A protein surface built largely from β-strands poses a particular chemical problem. Its side chains project from a fairly flat sheet, with nonpolar and charged groups close together, and a partner has to suit both while repaying the cost of displacing water. The surface here belongs to a DUF4139 domain-containing protein from a Candidatus Bathyarchaeota archaeon, and the partner is an 83-residue minibinder.

Target sequence: MYRLVYPAVVPVLYQFKVREGARRITVACSWEGMGNVTFKIISPERSFSEKDFQLKERTEIHVKDGVSSYHGFKEASLEIKPPVKGENWTLELEISNIIEYRLSIEVS

Starting binder sequence: DDRIDVFQRFELKDGILRIYVLVKDKDGNILIGPNKVFKVELSDEEVKNYPKVRFLFKTILIDGDVDFYKYKWDKKKKRYVLL

Predicted complex (target, then binder):
Amino acid sequence: MYRLVYPAVVPVLYQFKVREGARRITVACSWEGMGNVTFKIISPERSFSEKDFQLKERTEIHVKDGVSSYHGFKEASLEIKPPVKGENWTLELEISNIIEYRLSIEVS
Amino acid sequence: DDRIDVFQRFELKDGILRIYVLVKDKDGNILIGPNKVFKVELSDEEVKNYPKVRFLFKTILIDGDVDFYKYKWDKKKKRYVLL
Repeated sequence: MYRLVYPAVVPVLYQFKVREGARRITVACSWEGMGNVTFKIISPERSFSEKDFQLKERTEIHVKDGVSSYHGFKEASLEIKPPVKGENWTLELEISNIIEYRLSIEVS
Repeated sequence: DDRIDVFQRFELKDGILRIYVLVKDKDGNILIGPNKVFKVELSDEEVKNYPKVRFLFKTILIDGDVDFYKYKWDKKKKRYVLL
């Protein structure tokens, strides 16, 4: 038998390719738990924090059979200068006090 | 357009952090998982010294590779340092 335990803080790095000519990066994360998620995007030239994004956030509480579950959602959209050739960027995801998450990274 | 969907779930019990991973592409093809689990043993000191112990995961989405590392916060350097 095992228990689900929230990690207090988990920094996670995802490297992803940004193709030549790309104009936008969209990162979306949904999670279960009372914790939080923050985004940082790191290019070869600079880093972007949540102040640099078009950011959407929401939280929900779902009640089933008298048991509450907490769900969060955050979406960051960043317009970028199109790279002249493909290159690798990094998403730094900092999570705390969540059970699970679903992360989508889209380059368009 | 390129899109990768990552699903991760965490479980810490009895000093073992289990990390469950599923990665899909935009068409729903499974790149990693669905039963992929990574285990990280934490010493009693690491559990007691929370939040000084952190984990870093690296996923190269195009290649589908996943790595993780243990880090702790160093107050002098004001950065995470590899354990």

All structures here are computed, and every reported effect rests on a prediction rather than a measurement. Each trial makes one or more substitutions in the parent sequence, meaning the best binder so far, and is compared with it. At the outset, the binder cannot be placed on the target with confidence.

The first trial, E11L in the binder's first strand, leaves predicted affinity about the same. Neither the glutamate nor the leucine version settles into a reliable pose, so there are no contacts to interpret, and Glu11 stays.

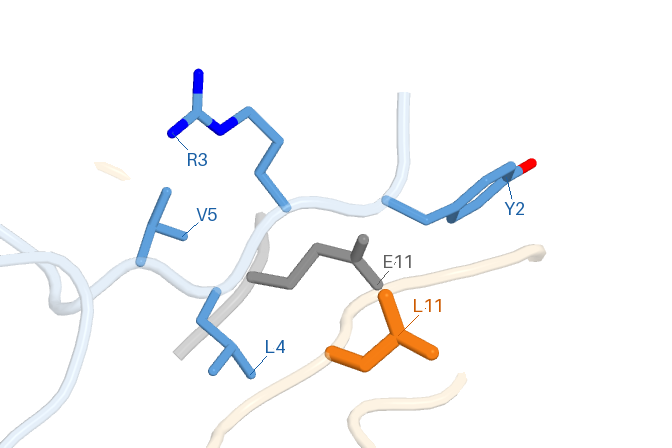
Substitution E11L with target Tyr2, Arg3, Leu4 and Val5; in the close-ups, the old side chain is gray, the new one orange and the target's residues blue. In every panel, a dashed line is a polar contact in that particular model; only those that persist from model to model count as bonds in the text.

With Q8M, in the same strand, the design is expected to be a stronger binder. A defined pose now appears, in which binder Met8 packs against target Tyr101 and the backbones of the two residues are hydrogen bonded. A flexible, nonpolar side chain plausibly suits the aromatic ring and helps hold the strands together. This variant becomes the parent sequence.

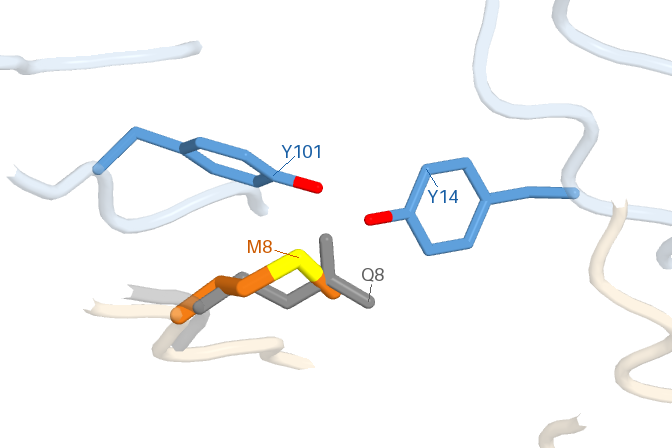
Substitution Q8M with target Tyr14 and Tyr101.

Pairing Y50W in the binder's first helix with L61F in its fourth strand has little effect on predicted affinity. Tyr50 rests on target Pro7, whereas tryptophan covers Val5, Tyr6 and Pro7 and hydrogen bonds to the Val5 backbone. At position 61, leucine's packing on target Tyr14 gives way to glancing contact with Leu13, Tyr14 and Gln15. A gain may offset a loss, and neither substitution is kept.

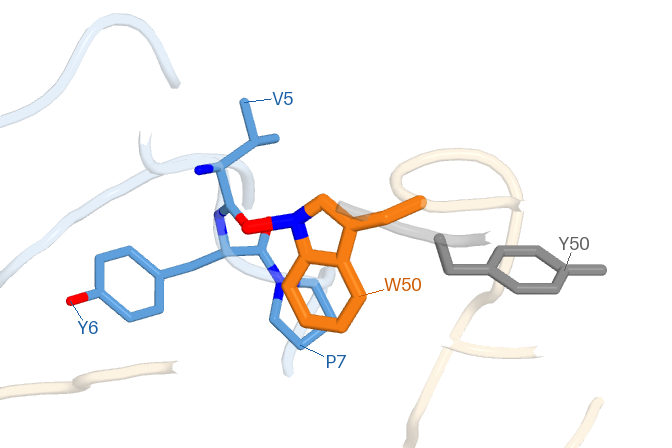
Substitution Y50W with target Val5, Tyr6 and Pro7.

Predicted affinity is lower with D5Y, in the first strand. Binder Asp5 hydrogen bonds to target Ser104, while tyrosine only packs against it. Binder Arg3 gains a salt bridge to target Glu106, but Asp1 loses contact with Ser108. A small polar partner seems to suit the serine better than a bulky ring, and Asp5 is retained.

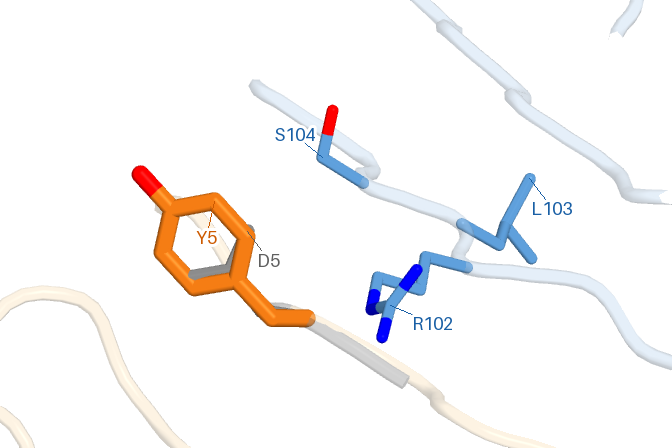
Substitution D5Y with target Arg102, Leu103 and Ser104.

F7M, further along that strand, makes no appreciable difference to predicted affinity. Binder Phe7 packs on target Glu100, and methionine packs on Arg102 instead. Both target residues have aliphatic stems on which a nonpolar group can lie, which may explain the even exchange. Phe7 remains.

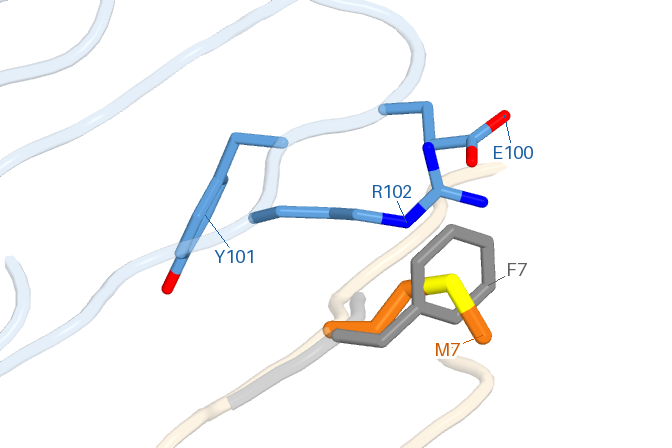
Substitution F7M with target Glu100, Tyr101 and Arg102.

The D5R variant is expected to be a much weaker binder and is discarded. Where aspartate hydrogen bonds to target Ser104, arginine leaves the whole complex without a dependable pose. As with tyrosine, a large side chain replaces a small acid, and a positive charge near target Arg102 may add repulsion.

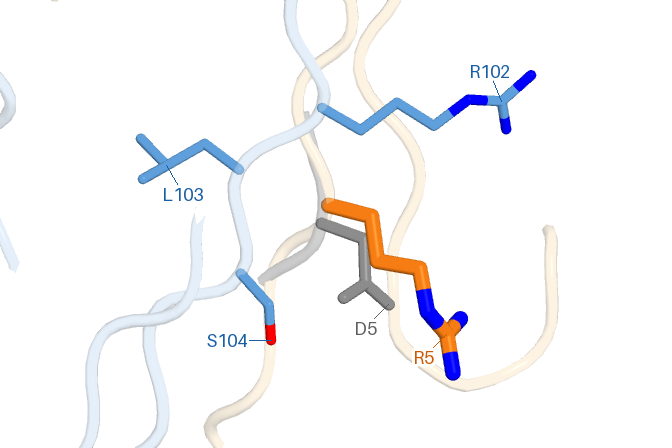
Substitution D5R with target Arg102, Leu103 and Ser104.

Combining F10V in the first strand with V53Y in a loop lowers predicted affinity, and the pair is dropped. In the parent sequence, Phe10 packs on target Ile95 and Tyr101 and makes backbone hydrogen bonding with Ile99, while Val53 only grazes Val9. The variant has no trustworthy pose. Losing the ring is a reasonable suspect, but the trial cannot separate the two substitutions.

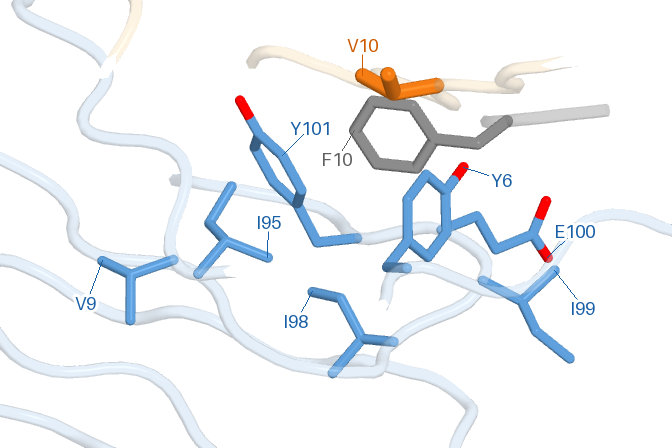
Substitution F10V with target Tyr6, Val9, Ile95, Ile98, Ile99, Glu100 and Tyr101.

D2S, at the start of the first strand, raises predicted affinity and enters the parent sequence. Serine and aspartate make the same backbone hydrogen bonding with target Val107, so local contacts do not explain the gain. The visible difference lies in the fourth strand, where binder Thr59 now packs on target Tyr14 and bonds to the Gln15 backbone. Removing a charge may let the binder seat better as a whole.

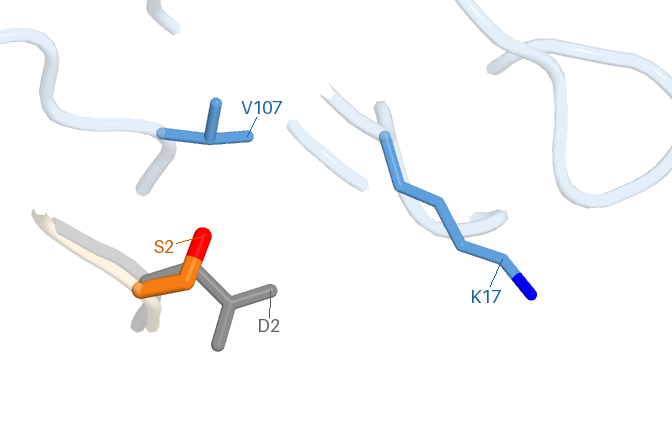
Substitution D2S with target Lys17 and Val107.

Predicted affinity holds roughly steady when R54K and L56I are made together in the fourth strand. Binder Arg54 packs on target Pro11, whereas lysine merely brushes Val10, and isoleucine takes over leucine's contact with Leu13. Binder Phe57 loses its packing on target Val12. These conservative exchanges appear tolerable but are not adopted.

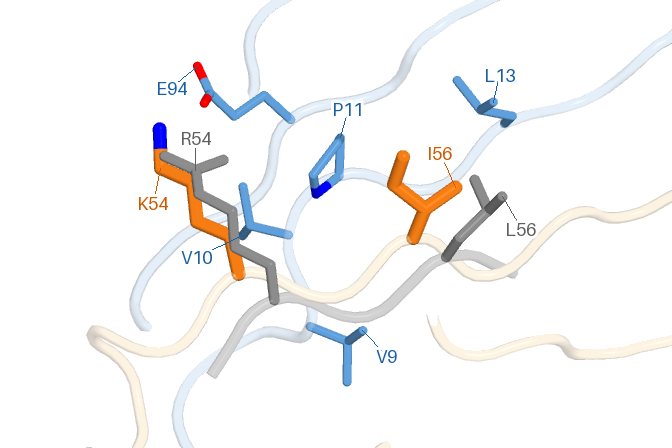
Substitutions R54K and L56I with target Val9, Val10, Pro11, Leu13 and Glu94.

L61G is expected to give a weaker binder. In the current parent sequence, Leu61 packs on target Phe16 and hydrogen bonds to Gln15 through the backbone. Glycine keeps no persistent contact, and binder Thr59 also comes away from target Tyr14. Its flexibility probably loosens this end of the strand, so Leu61 is kept.

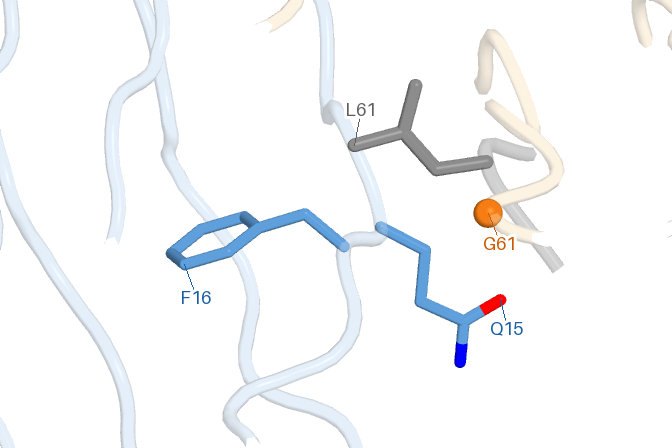
Substitution L61G with target Gln15 and Phe16.

The reversion M8Q brings predicted affinity down. Glutamine preserves methionine's packing and backbone bonding with target Tyr101, and even adds hydrogen bonds to Tyr14 and Tyr101. A likely reading is that these bonds do not repay the cost of stripping water from an amide, a cost methionine largely avoids. Met8 stays, now favored in both directions of the exchange.

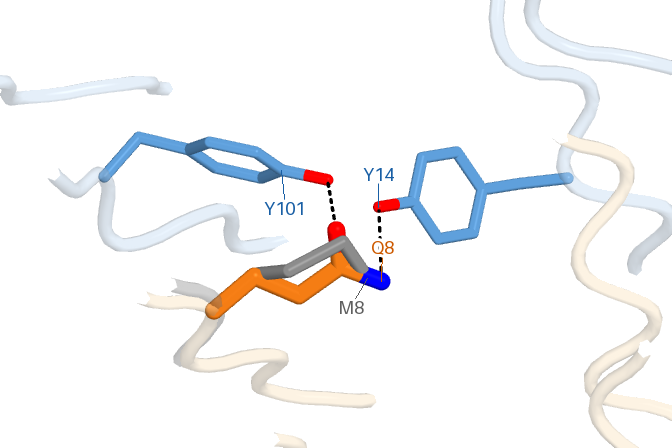
Substitution M8Q with target Tyr14 and Tyr101.

With T59D, in the fourth strand, predicted affinity is also lower. Binder Thr59 packs on target Tyr14 and bonds to the backbones of Leu13 and Gln15. Aspartate keeps the Gln15 bond but moves along to pack on Gln15 and Phe16 and hydrogen bond to the Lys17 backbone, while binder Phe57 leaves Val12 and bonds to Gln15. The strand appears to slip, perhaps because aspartate is a poor strand former and a poor match for the tyrosine ring. The substitution is rejected.

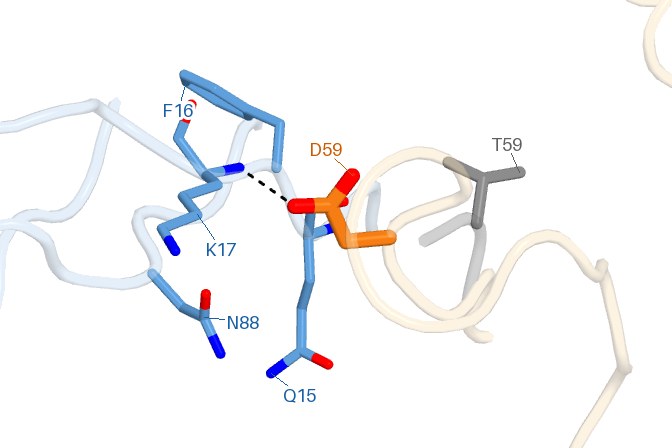
Substitution T59D with target Gln15, Phe16, Lys17 and Asn88, the old binder laid onto the new pose.

F55P, earlier in that strand, leaves predicted affinity essentially unchanged, although the pose shifts. Binder Phe55 lightly touches target Val10 and Pro11, and proline packs on Tyr6 instead. Binder Ile60 takes up backbone bonds with target Leu13 and Gln15 and packs on Tyr14, as Thr59 loses its Gln15 bond. One alignment seems to replace another at little cost, and the parent sequence stands.

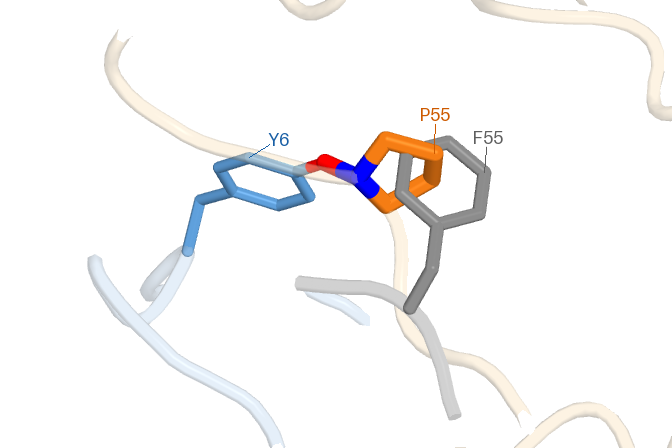
Substitution F55P with target Tyr6, the old binder laid onto the new pose.

The variant carrying T59I and L61I is expected to be a much stronger binder, and it becomes the parent sequence. Ile59 retains threonine's backbone bonds with target Leu13 and Gln15 and its packing on Tyr14. Ile61 keeps the Gln15 bond without leucine's packing on Phe16. Nearby, binder Phe57 gains packing on target Val10 and backbone bonding with Pro11, and Lys58 packs on Leu13, though Arg3 and Tyr50 lose contacts. Isoleucine is nonpolar and β-branched, so it may both steady the strand and suit Tyr14, but neither substitution can be credited alone.

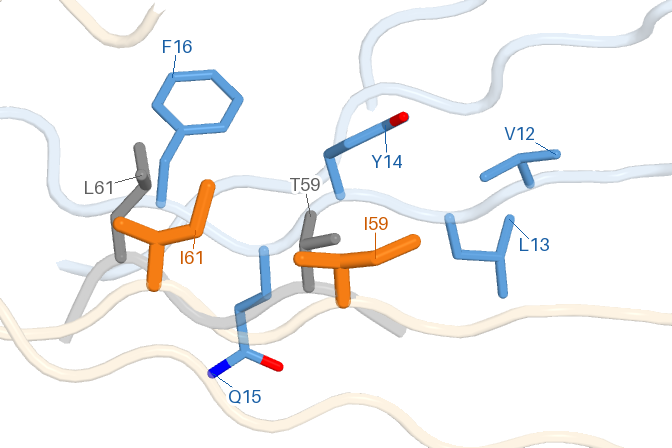
Substitutions T59I and L61I with target Val12, Leu13, Tyr14, Gln15 and Phe16.

L17I, in the binder's second strand, has no notable effect on predicted affinity. Neither isomer makes lasting contact with the target, which fits the neutral result, and Leu17 is left in place.

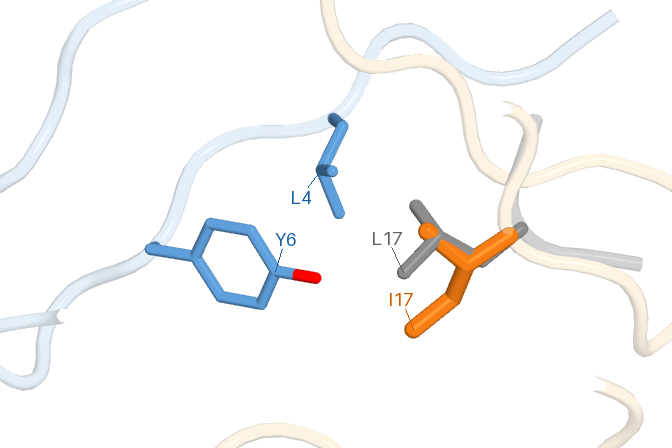
Substitution L17I with target Leu4 and Tyr6.

Predicted affinity falls sharply with S2T and M8G together, and both are set aside. Backbone bonds to target Val107 and Tyr101 survive, but glycine cannot pack on Tyr101, and binder Arg9 loses its salt bridge with target Glu100. The missing methionine is the likelier cause, given the earlier trials at position 8, although a contribution from threonine cannot be excluded.

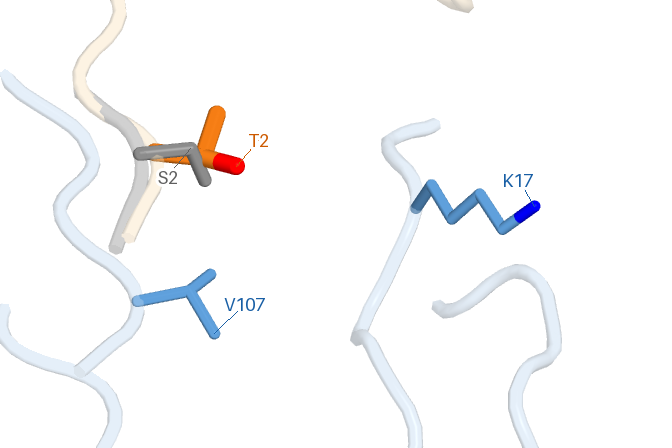
Substitution S2T with target Lys17 and Val107.

F7P is expected to make a far weaker binder, so Phe7 stays. The phenylalanine now packs on both target Glu100 and Arg102, and proline reaches only Arg102. Methionine made that same limited contact without penalty in an earlier parent sequence, which points to the backbone as the problem. Proline lacks an amide hydrogen and may distort a strand in the middle of its paired stretch.

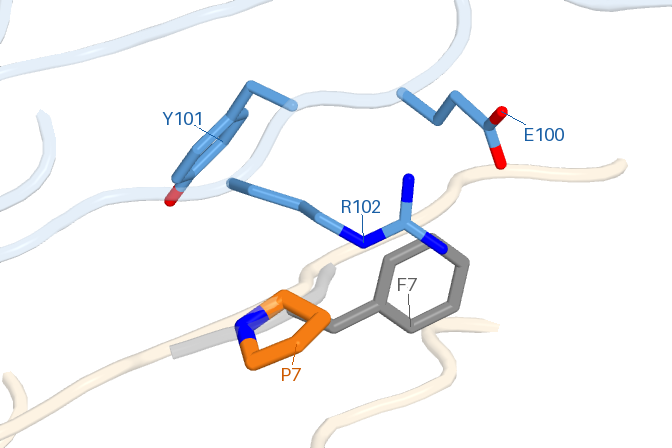
Substitution F7P with target Glu100, Tyr101 and Arg102.

With Y50L, in the first helix, predicted affinity is much as before. Binder Tyr50 lies against target Tyr6, and leucine against Leu4. Together with the tryptophan trial, this suggests that the target's loop accepts various hydrophobic partners. The substitution is not carried forward.

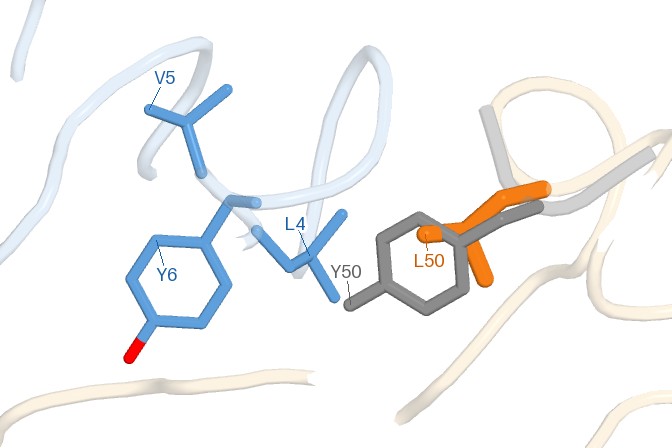
Substitution Y50L with target Leu4, Val5 and Tyr6.

K58L, in the fourth strand, gives a much lower predicted affinity and is not kept. Lysine and leucine both pack on target Leu13, and binder Arg3 and Tyr50 even regain packing on target Glu106 and Pro7. The contacts do not account for the loss. Lysine's charged tip may help define which face of the strand meets water, but that is conjecture.

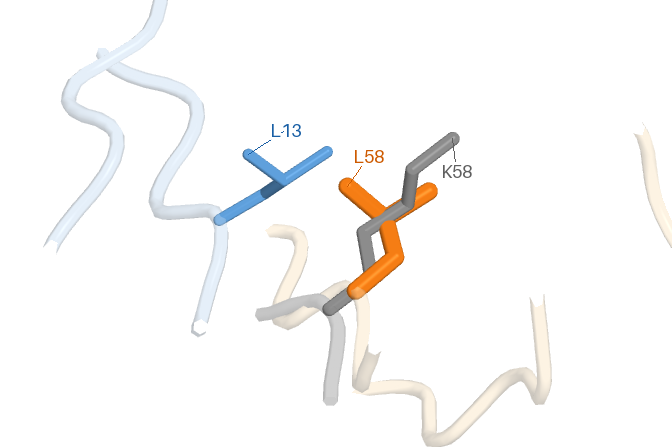
Substitution K58L with target Leu13.

The best design overall carries D2S, Q8M, T59I and L61I. It has a confidently modelled interface and is expected to be a much stronger binder than the starting sequence.

Final binder sequence: DSRIDVFMRFELKDGILRIYVLVKDKDGNILIGPNKVFKVELSDEEVKNYPKVRFLFKIIIIDGDVDFYKYKWDKKKKRYVLL

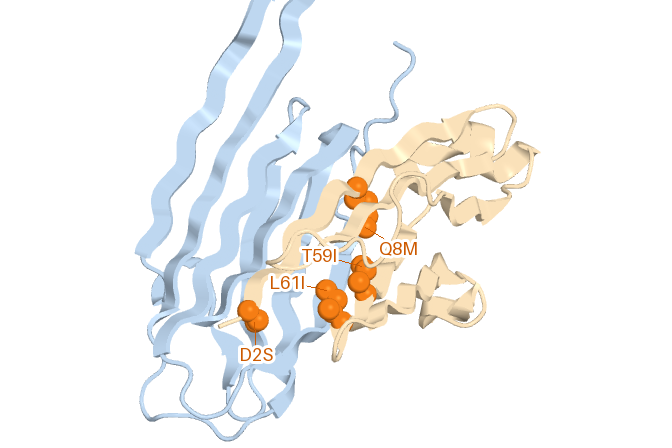
The final complex, with the target in pale blue, the binder in pale orange and side chains that differ from the start as orange spheres.

The predictions favor a binder that pairs backbone to backbone with two target strands. Binder positions 2, 4, 6, 8 and 10 run along target Val107, Ile105, Leu103, Tyr101 and Ile99, while positions 57, 59 and 61 pair with Pro11, Leu13 and Gln15. Nonpolar side chains accompany this pairing: Val6 on target Tyr14 and Leu103, Met8 on Tyr101, Phe10 on Ile95 and Tyr101, Phe57 on Val10 and Val12, and Ile59 on Tyr14. Isoleucines at 59 and 61 are favored as a pair, and position 7 accepts phenylalanine or methionine.

The favored polar residues are serine over aspartate at position 2, aspartate at 5 and lysine at 58. Binder Asp1, Arg3 and Arg9 form modelled salt bridges with target Arg19, Glu106 and Glu100, although none is tested by substitution. Positions 17 and 50 appear permissive. The predictions argue against bulky or positive side chains at 5, proline at 7, glutamine at 8, leucine at 58, aspartate at 59, and glycine at 61 and probably at 8. On this surface, added contacts seem to matter less than side chains that keep the paired strands well formed and cover the target's tyrosines with nonpolar groups.